# Antibody Fv variants against an alpha fucosidase A-like C-terminal domain-containing protein

Target sequence: MLLQSHLGTIDVLPALPGAWEDGSVDGLKARGAFTVGATWRAGDPTEIRLTSAKGGKAVLRHEAFRGEVRVYRDNGRPAGFSTDGDALRLPTRAGVTYRIVPQG

Starting Fv: VH: QVQLQQSGPRLVRPSQTLSLTCAISGDSISSANSVWSWIRQSPSRGLEWLGRTSLYYPWKDDYAVSVKSRITVNPDTSRNQFTLQLNSVTPEDTALYYCARLAAIKKFNDNVFDYWGQGTLVTVSS VL: QSALTQPASVSGSPGQSITISCTGTSSDVGNLNGLSWYQQHPDKAPKVLLYEVSKRLSGVSSRFSGSKSGNTASLTISGLQAEDQADYHCSSDAKSNYEVFGGGTKLTVL

Predicted structure:
């Protein structure tokens, strides 16, 4: 399972198979009109992409969000966000794609 | 207190390279959610964004179209500073040059230039 | 020409309200939802006042307010004071340059 979306929370890569150490996926739909993609290497996410069709706050979860994270818009500007444990809270503008980059 | 301290020459001859340095104190050039930029100002053009460093953004450095062929912005993490190099200058490059931090605002989907250097007036003249 | 257009100057008397406009002149700057305003006193670097059209940074007086209608954003300064005399710049992201500033507006307090 590469994406789960329940109760306004987007669980990213909640059950990545061990044989799929490197990979990528795009076009995963989530509640709130979000489209999600992810790239991972050695089982760890290197980039998560979130497109917001209608704006609003996205809440994403992964253990990598406990560490340092950088968030950018697709034009390279930094985006405002907050973290709480493994949850990353990202206010979004309609029509904008965000890149969420865990730093390790 | 975050401070940006600029240094570099104030007079540059046409066709030479303009080089400026921005030293950062009270913050790290490696800070999350910050992008480090150069902006210049002249009476005829107002404020003009020139470019930014891509220290933690592996895709590319980004530069204004008007200077893209002549500009480089380089980070130096060991000295906690970043530089501007603008090649082949002409008198039209005469301006007040600023370095600035573009910082994300938590809880909101926007960012602002919240800290600026003191400015360096560079004259390009023979 | 900048993709953001401002009047070159505006003036007002102490106690009055004035408004400075910033108009997007190309699709490059979109609908200005991320528009910011900066104040610049002589010989000083710009200082941010507002972001996201109307949100004030901490420590910015409530006399400064922002709004947007269509492709035009407005900075309003109420209760005009002598220290408000400065240059005012709008800024937004743009597709081709990533960051765009308006041409600036000189405010004179009479």
């Amino acid at each position: 399972m590469l994406l789960q979306s329940h109760l306004g929370t987007i669980d990213v890569l909640p059950a990545l198979p061990g044989a799929w150490e490197d990979g990528s996926v795009d076009g995963l739909k989530a509640r709130g009109a979000f489209t999600v993609g992810a790239t991972w290497r050695a089982g760890d996410p290197t980039e998560i992409r979130l497109t917001s069709a209608k704006g609003g706050k996205a809440v994403l979860r992964h253990e990598a969000f406990r560490g340092e994270v950088r968030v950018y818009r697709d034009n390279g500007r930094p985006a405002g966000f907050s973290t709480d444990g493994d949850a990353l809270r990202l206010p979004t503008r309609a029509g904008v794609t965000y890149r969420i980059v865990p730093q390790g | 207190q975050v401070q940006l301290q600029q240094s570099g020459p104030r007079l540059v001859r046409p066709s030479q390279t303009l080089s400026l340095t921005c030293a950062i104190s009270g913050d790290s050039i490696s800070s999350a959610n910050s992008v480090w930029s150069w902006i210049r100002q002249s009476p005829s053009r107002g404020l003009e964004w020139l470019g930014r460093t891509s220290l933690y953004y592996p895709w590319k450095d980004d530069y204004a179209v008007s200077v893209k062929s002549r500009i480089t912005v380089n980070p130096d993490t060991s000295r906690n500073q970043f530089t501007l190099q603008l090649n082949s200058v002409t008198p039209e490059d005469t301006a007040l040059y600023y370095c600035a931090r573009l910082a994300a605002i938590k809880k909101f989907n926007d960012n602002v230039f919240d800290y600026w250097g003191q400015g360096t007036l560079v004259t390009v003249s023979s | 020409q900048s993709a953001l257009t401002q009047p070159a100057s505006v003036s007002g008397s102490p106690g009055q309200s004035i408004t400075i406009s910033c108009t997007g002149t190309s699709s490059d700057v979109g609908n200005l939802n991320g528009l910011s305003w900066y104040q610049q006193h002589p010989d000083k670097a710009p200082k941010v006042l507002l972001y996201e059209v109307s949100k004030r940074l901490s420590g910015v007086s409530s006399r400064f307010s922002g709004s947007k209608s269509g492709n035009t954003a407005s900075l309003t300064i109420s209760g005009l004071q002598a220290e408000d005399q400065a240059d005012y710049h709008c800024s937004s992201d743009a597709k081709s340059n990533y960051e765009v500033f308006g041409g600036g507006t000189k405010l004179t307090v009479l």

Binder residues carry H: or L: for the heavy or light chain, and residues without a prefix belong to the target. Numbering is sequential along each chain and follows no antibody scheme. All structures and binding changes were computed from predicted complexes, and none was measured.

The site centred on the target's Asp74 to Phe81 loop and its neighbouring strands, a surface bearing Arg70, Arg73, Arg77, Arg93 and Arg99. At the start, H:Asp110, L:Asp93 and L:Glu99 formed salt bridges with Arg77. CDR-H3 covered Pro78 and Ala79 and reached Pro91, Arg93 and Tyr98. CDR-H1 touched Arg70 and Pro78, while CDR-H2 met Arg70, Tyr72, Gly76 and Arg99.

## Step 1: H:Asn33Ile + H:Asp110Glu + L:Glu99Lys

This variant was predicted to show much weaker binding than the starting design. It could not be placed reliably on the target, leaving only the old contacts as evidence. H:Asn33 had made little contact, but H:Asp110 had paired with Arg77 and Arg93, and L:Glu99 with Arg77. Lysine probably repelled Arg77, and the longer glutamate may have fitted poorly, though the effects could not be separated.

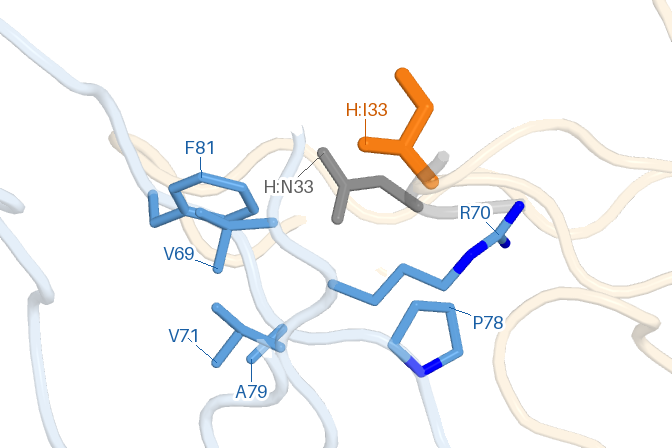
H:Asn33Ile laid onto the earlier pose near Arg70, Pro78 and Phe81, with the old side chain gray, the new one orange and target residues blue. Only one of the repeated predictions is pictured each time, with dashes for its possible hydrogen bonds; only those that persist from model to model count as bonds in the text.

## Step 2: H:Lys107Asp + H:Phe108Arg + L:Tyr98Ser

The model flagged a possible affinity gain, and this variant became the current lead. In CDR-H3, H:Lys107 had only grazed Pro91, whereas aspartate hydrogen-bonded to Ser82. Trading a positive charge for a negative one may also have suited the arginine-rich site. H:Arg108 stayed as peripheral as the phenylalanine, and L:Ser98 gave up the tyrosine's packing against Asn75. Elsewhere, H:Arg52 moved its hydrogen bond from the backbone of Gly76 to that of Asn75. No single swap could be credited, and all three were carried forward.

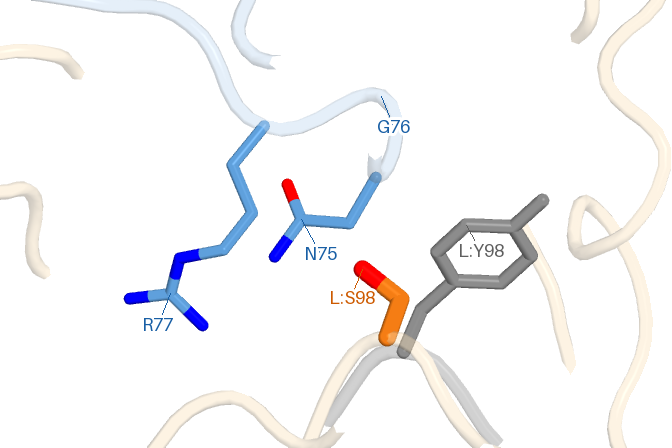
L:Tyr98Ser beside Asn75, Gly76 and Arg77.

## Step 3: H:Asn33Arg + H:Arg52His + H:Trp59Tyr

This variant was expected to bind less avidly than the current lead and was dropped. H:Arg33 gained packing against Phe81 and a hydrogen bond to its backbone. However, the shorter H:His52 lost the bond to Asn75, and H:Tyr59 found no lasting contact where tryptophan had spanned Tyr72, Asp74, Gly76 and Arg99. The CDR-H2 losses plausibly outweighed the CDR-H1 gain.

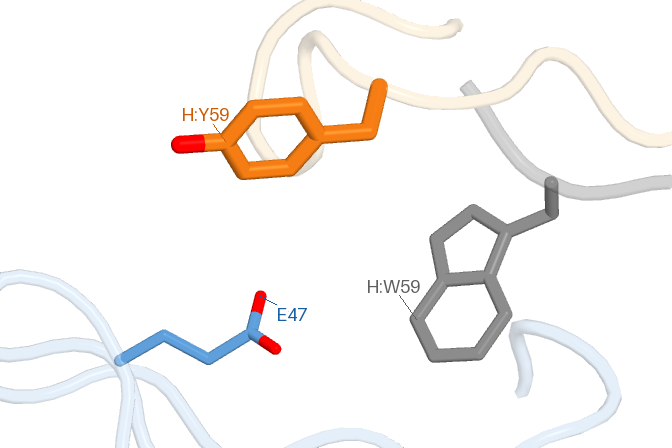
H:Trp59Tyr near Glu47, with the old binder laid onto the new pose.

## Step 4: H:Asp107Ile

The prediction was weaker binding than the current lead, so aspartate stayed. Isoleucine could not hydrogen-bond to Ser82 and merely brushed Pro91. H:Asn111 also lost its hydrogen bond to Arg77, although H:Lys106 gained a backbone bond with Phe81. This single swap suggested that the position preferred a polar or acidic side chain to a hydrophobic one.

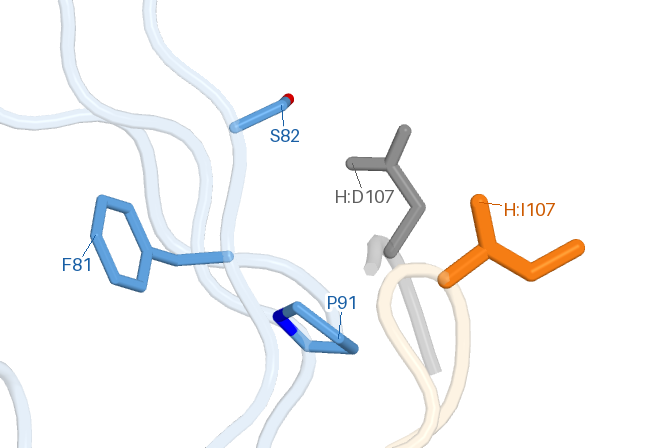
H:Asp107Ile with Phe81, Ser82 and Pro91.

## Step 5: H:Tyr56Leu

This swap was flagged as possibly neutral for predicted affinity and was not kept. The CDR-H2 tyrosine had lain at the fringe of Tyr72 and Gln103, while leucine packed against Arg70 and Tyr72. The closer contact brought no evident benefit.

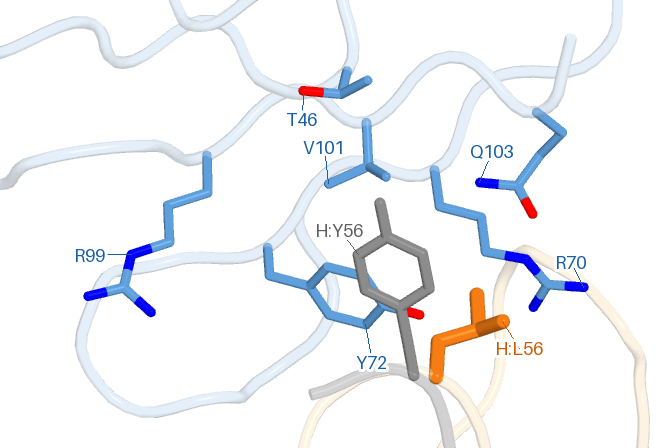
H:Tyr56Leu among Arg70, Tyr72, Arg99 and Gln103.

## Step 6: H:Ile105Pro + L:Ser98Thr + L:Glu99Arg

In the model, this variant was likely to bind far less avidly than the current lead. It gave no dependable complex and was discarded. H:Ile105 and L:Ser98 had been marginal contacts, but L:Glu99 had both packed against Arg77 and paired with its charge. As in step 1, a positive residue facing Arg77 was a likely cause, though proline could also have distorted CDR-H3.

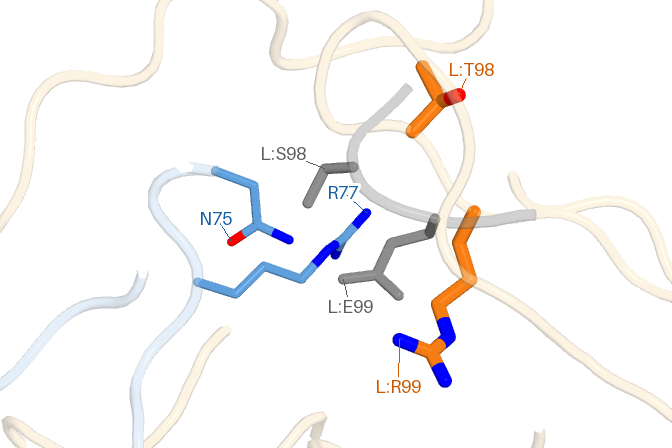
L:Ser98Thr + L:Glu99Arg beside Asn75 and Arg77.

## Step 7: H:Trp59Gln + L:Glu99Trp

This pair was predicted to bind more weakly than the current lead and was set aside. Glutamine kept none of the broad packing of H:Trp59. L:Trp99 still lay against Arg77 but could not form a salt bridge, and L:Asp93 lost one with Arg93. New packing by H:Tyr57 on Tyr72 and Gly76 apparently did not make up for these losses.

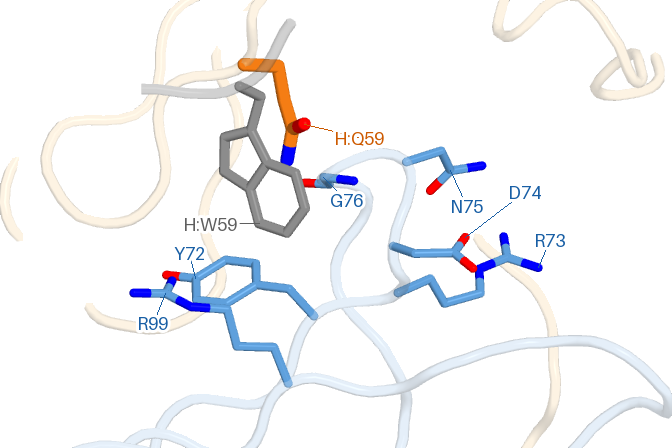
H:Trp59Gln with the Tyr72 to Gly76 stretch and Arg99.

## Step 8: H:Leu102Gly + H:Asp107Leu

The calculation flagged a possible large loss of affinity, and the current lead stood. No trustworthy binding geometry emerged. Glycine removed a side chain that had rested on Arg77 and Pro78, and it may have loosened CDR-H3. H:Leu107 removed the hydrogen-bond partner of Ser82, echoing step 4. Each swap's share remained unknown.

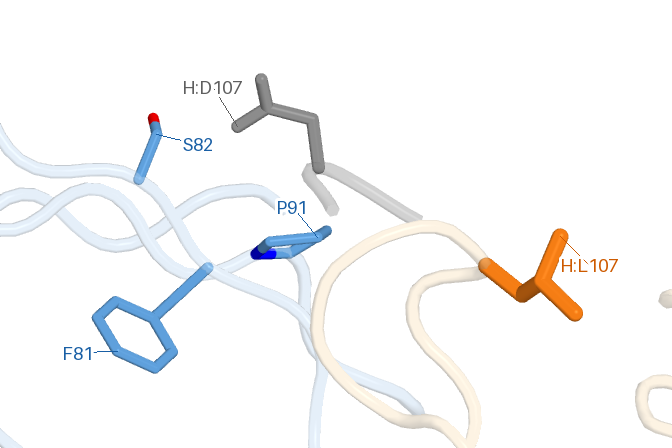
H:Asp107Leu laid onto the earlier pose, near Phe81, Ser82 and Pro91.

## Step 9: H:Ile105His

This variant was expected to bind about as well as the current lead and was not adopted. Both side chains only skimmed Gly80, which fitted a tolerant position. Several other contacts disappeared, including the bond from H:Asp107 to Ser82, so that bond alone probably did not explain the preference for aspartate in step 4.

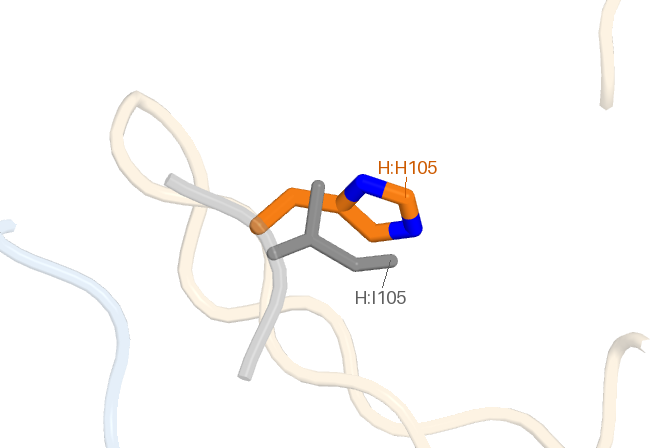
H:Ile105His, with no target residue close enough to draw.

## Step 10: H:Ser34Val

The prediction was stronger binding than the current lead, and the swap was carried forward. Serine and valine alike barely reached Pro78, so direct contact did not explain the result. Elsewhere, H:Asn33 gained packing against Phe81, and H:Tyr57 against Tyr72. The branched, nonpolar valine may have helped shape CDR-H1.

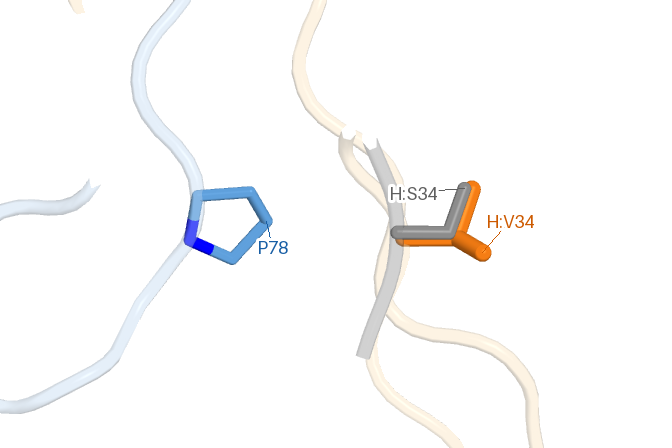
H:Ser34Val near Pro78.

## Step 11: H:Arg52His + H:Tyr56Trp + H:Lys60Tyr

These CDR-H2 swaps were flagged for a possible steep fall in predicted affinity and were rejected. The model could not settle on a bound arrangement. H:Arg52 and H:Lys60 had hydrogen-bonded to the backbones of Asn75 and Asp74, respectively, while H:Tyr56 had leaned on Arg70. Replacing two long, flexible donors with rings plausibly broke the hold on the target loop.

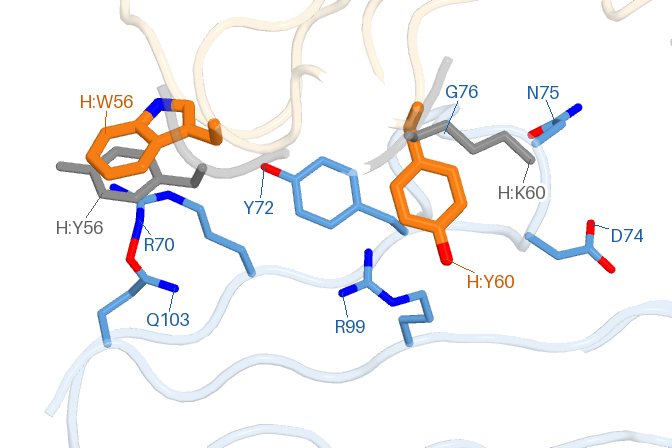
H:Tyr56Trp + H:Lys60Tyr with Arg70, Tyr72, Asp74 and Asn75.

## Step 12: H:Tyr57Leu + H:Trp59Glu + L:Asp93Thr

This variant was modelled as likely to bind less avidly than the current lead and was dropped. H:Leu57 kept contact with Tyr72 and Arg99 but lost Gly76. H:Glu59 replaced packing against Arg99 with a salt bridge. L:Thr93 hydrogen-bonded to Arg77 but gave up the salt bridge with Arg73 and the bond to Asn75. The new charge pair seemingly could not repay the loss of another pair and two aromatic side chains.

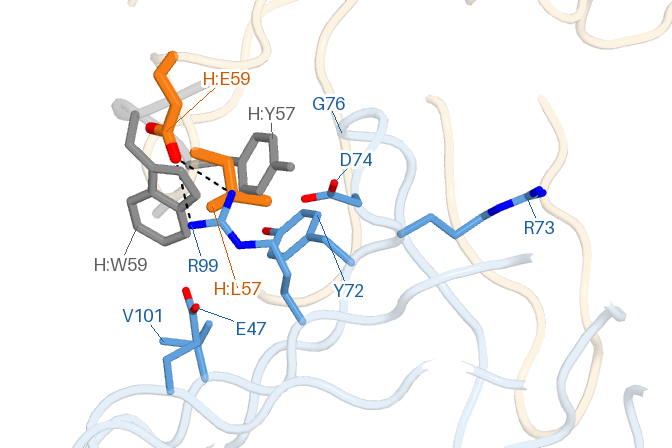
H:Tyr57Leu + H:Trp59Glu with Glu47, Tyr72, Gly76 and Arg99.

## Step 13: H:Tyr56Trp

Predicted binding was on par with the current lead, so tyrosine stayed. Tryptophan kept the contact with Arg70 and added Tyr72, which H:Tyr57 lost in turn. With step 5, this suggested a permissive position and pointed toward the other two swaps as the trouble in step 11.

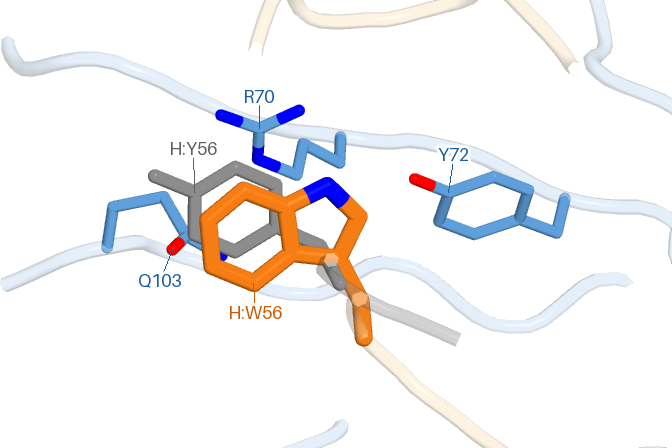
H:Tyr56Trp beside Arg70, Tyr72 and Gln103.

## Step 14: H:Asn109Asp

The model flagged this swap as possibly making no difference to affinity, and the current lead was unchanged. Aspartate kept the backbone hydrogen bond with Arg93 and the bond to Tyr98, and it added salt bridges with Arg73 and Arg93. It lost asparagine's packing against Pro91 and Thr92. That loss, or the cost of stripping water from a charge, may have cancelled the gain.

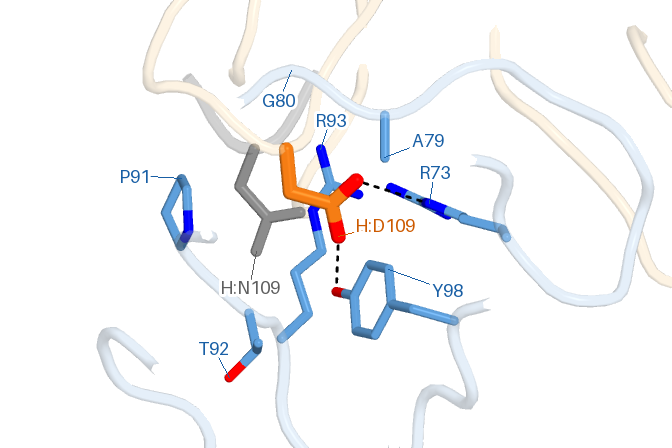
H:Asn109Asp among Arg73, Pro91, Thr92, Arg93 and Tyr98.

## Step 15: H:Asn109Asp + H:Asn111Ala

This pair was expected to bind more avidly than the current lead, and both swaps were kept. H:Asp109 again bridged Arg73 and Arg93. H:Asn111 had packed against Arg77 and hydrogen-bonded to it and to the Pro78 backbone, whereas alanine held Arg77 through a backbone bond alone. Comparison with step 14 showed that alanine made the difference in this background, perhaps by giving the loop room to settle around the arginines. It was never tried without H:Asp109.

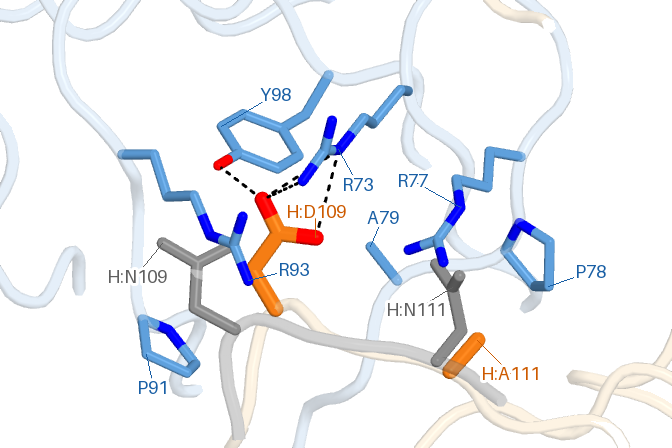
H:Asn109Asp + H:Asn111Ala with Arg73, Arg77, Pro78, Arg93 and Tyr98.

## The final design

The step 15 variant was the best overall, with predicted binding far stronger than at the start and a confidently modelled interface. It carried H:Ser34Val + H:Lys107Asp + H:Phe108Arg + H:Asn109Asp + H:Asn111Ala + L:Tyr98Ser.

Final Fv: VH: QVQLQQSGPRLVRPSQTLSLTCAISGDSISSANVVWSWIRQSPSRGLEWLGRTSLYYPWKDDYAVSVKSRITVNPDTSRNQFTLQLNSVTPEDTALYYCARLAAIKDRDDAVFDYWGQGTLVTVSS VL: QSALTQPASVSGSPGQSITISCTGTSSDVGNLNGLSWYQQHPDKAPKVLLYEVSKRLSGVSSRFSGSKSGNTASLTISGLQAEDQADYHCSSDAKSNSEVFGGGTKLTVL

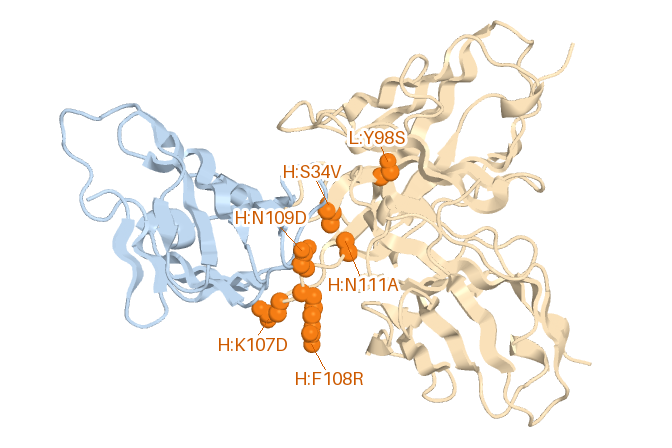
The final complex, with the target pale blue, the binder pale orange and side chains that differ from the start as orange spheres.

## What this target wants from a binder

The predictions favored acidic side chains facing Arg73, Arg77 and Arg93, supplied by H:Asp109, H:Asp110, L:Asp93 and L:Glu99. An added salt bridge was not enough by itself, since H:Asp109 came out ahead only alongside the small H:Ala111. The model also preferred aspartate at H:107, near Ser82, and valine at H:34.

Around that charged core, the favored designs kept H:Leu102 on Pro78, the broad ring of H:Trp59 against the target, and long hydrogen-bond donors at H:52 and H:60. Support for these came from combined swaps and was less direct. H:56 tolerated leucine or tryptophan, and H:105 tolerated histidine.

The predictions argued against a positive charge at L:99, hydrophobic residues at H:107, and combinations that stripped away the packing of H:Trp59 or H:Leu102 or the CDR-H2 bonds to the target backbone.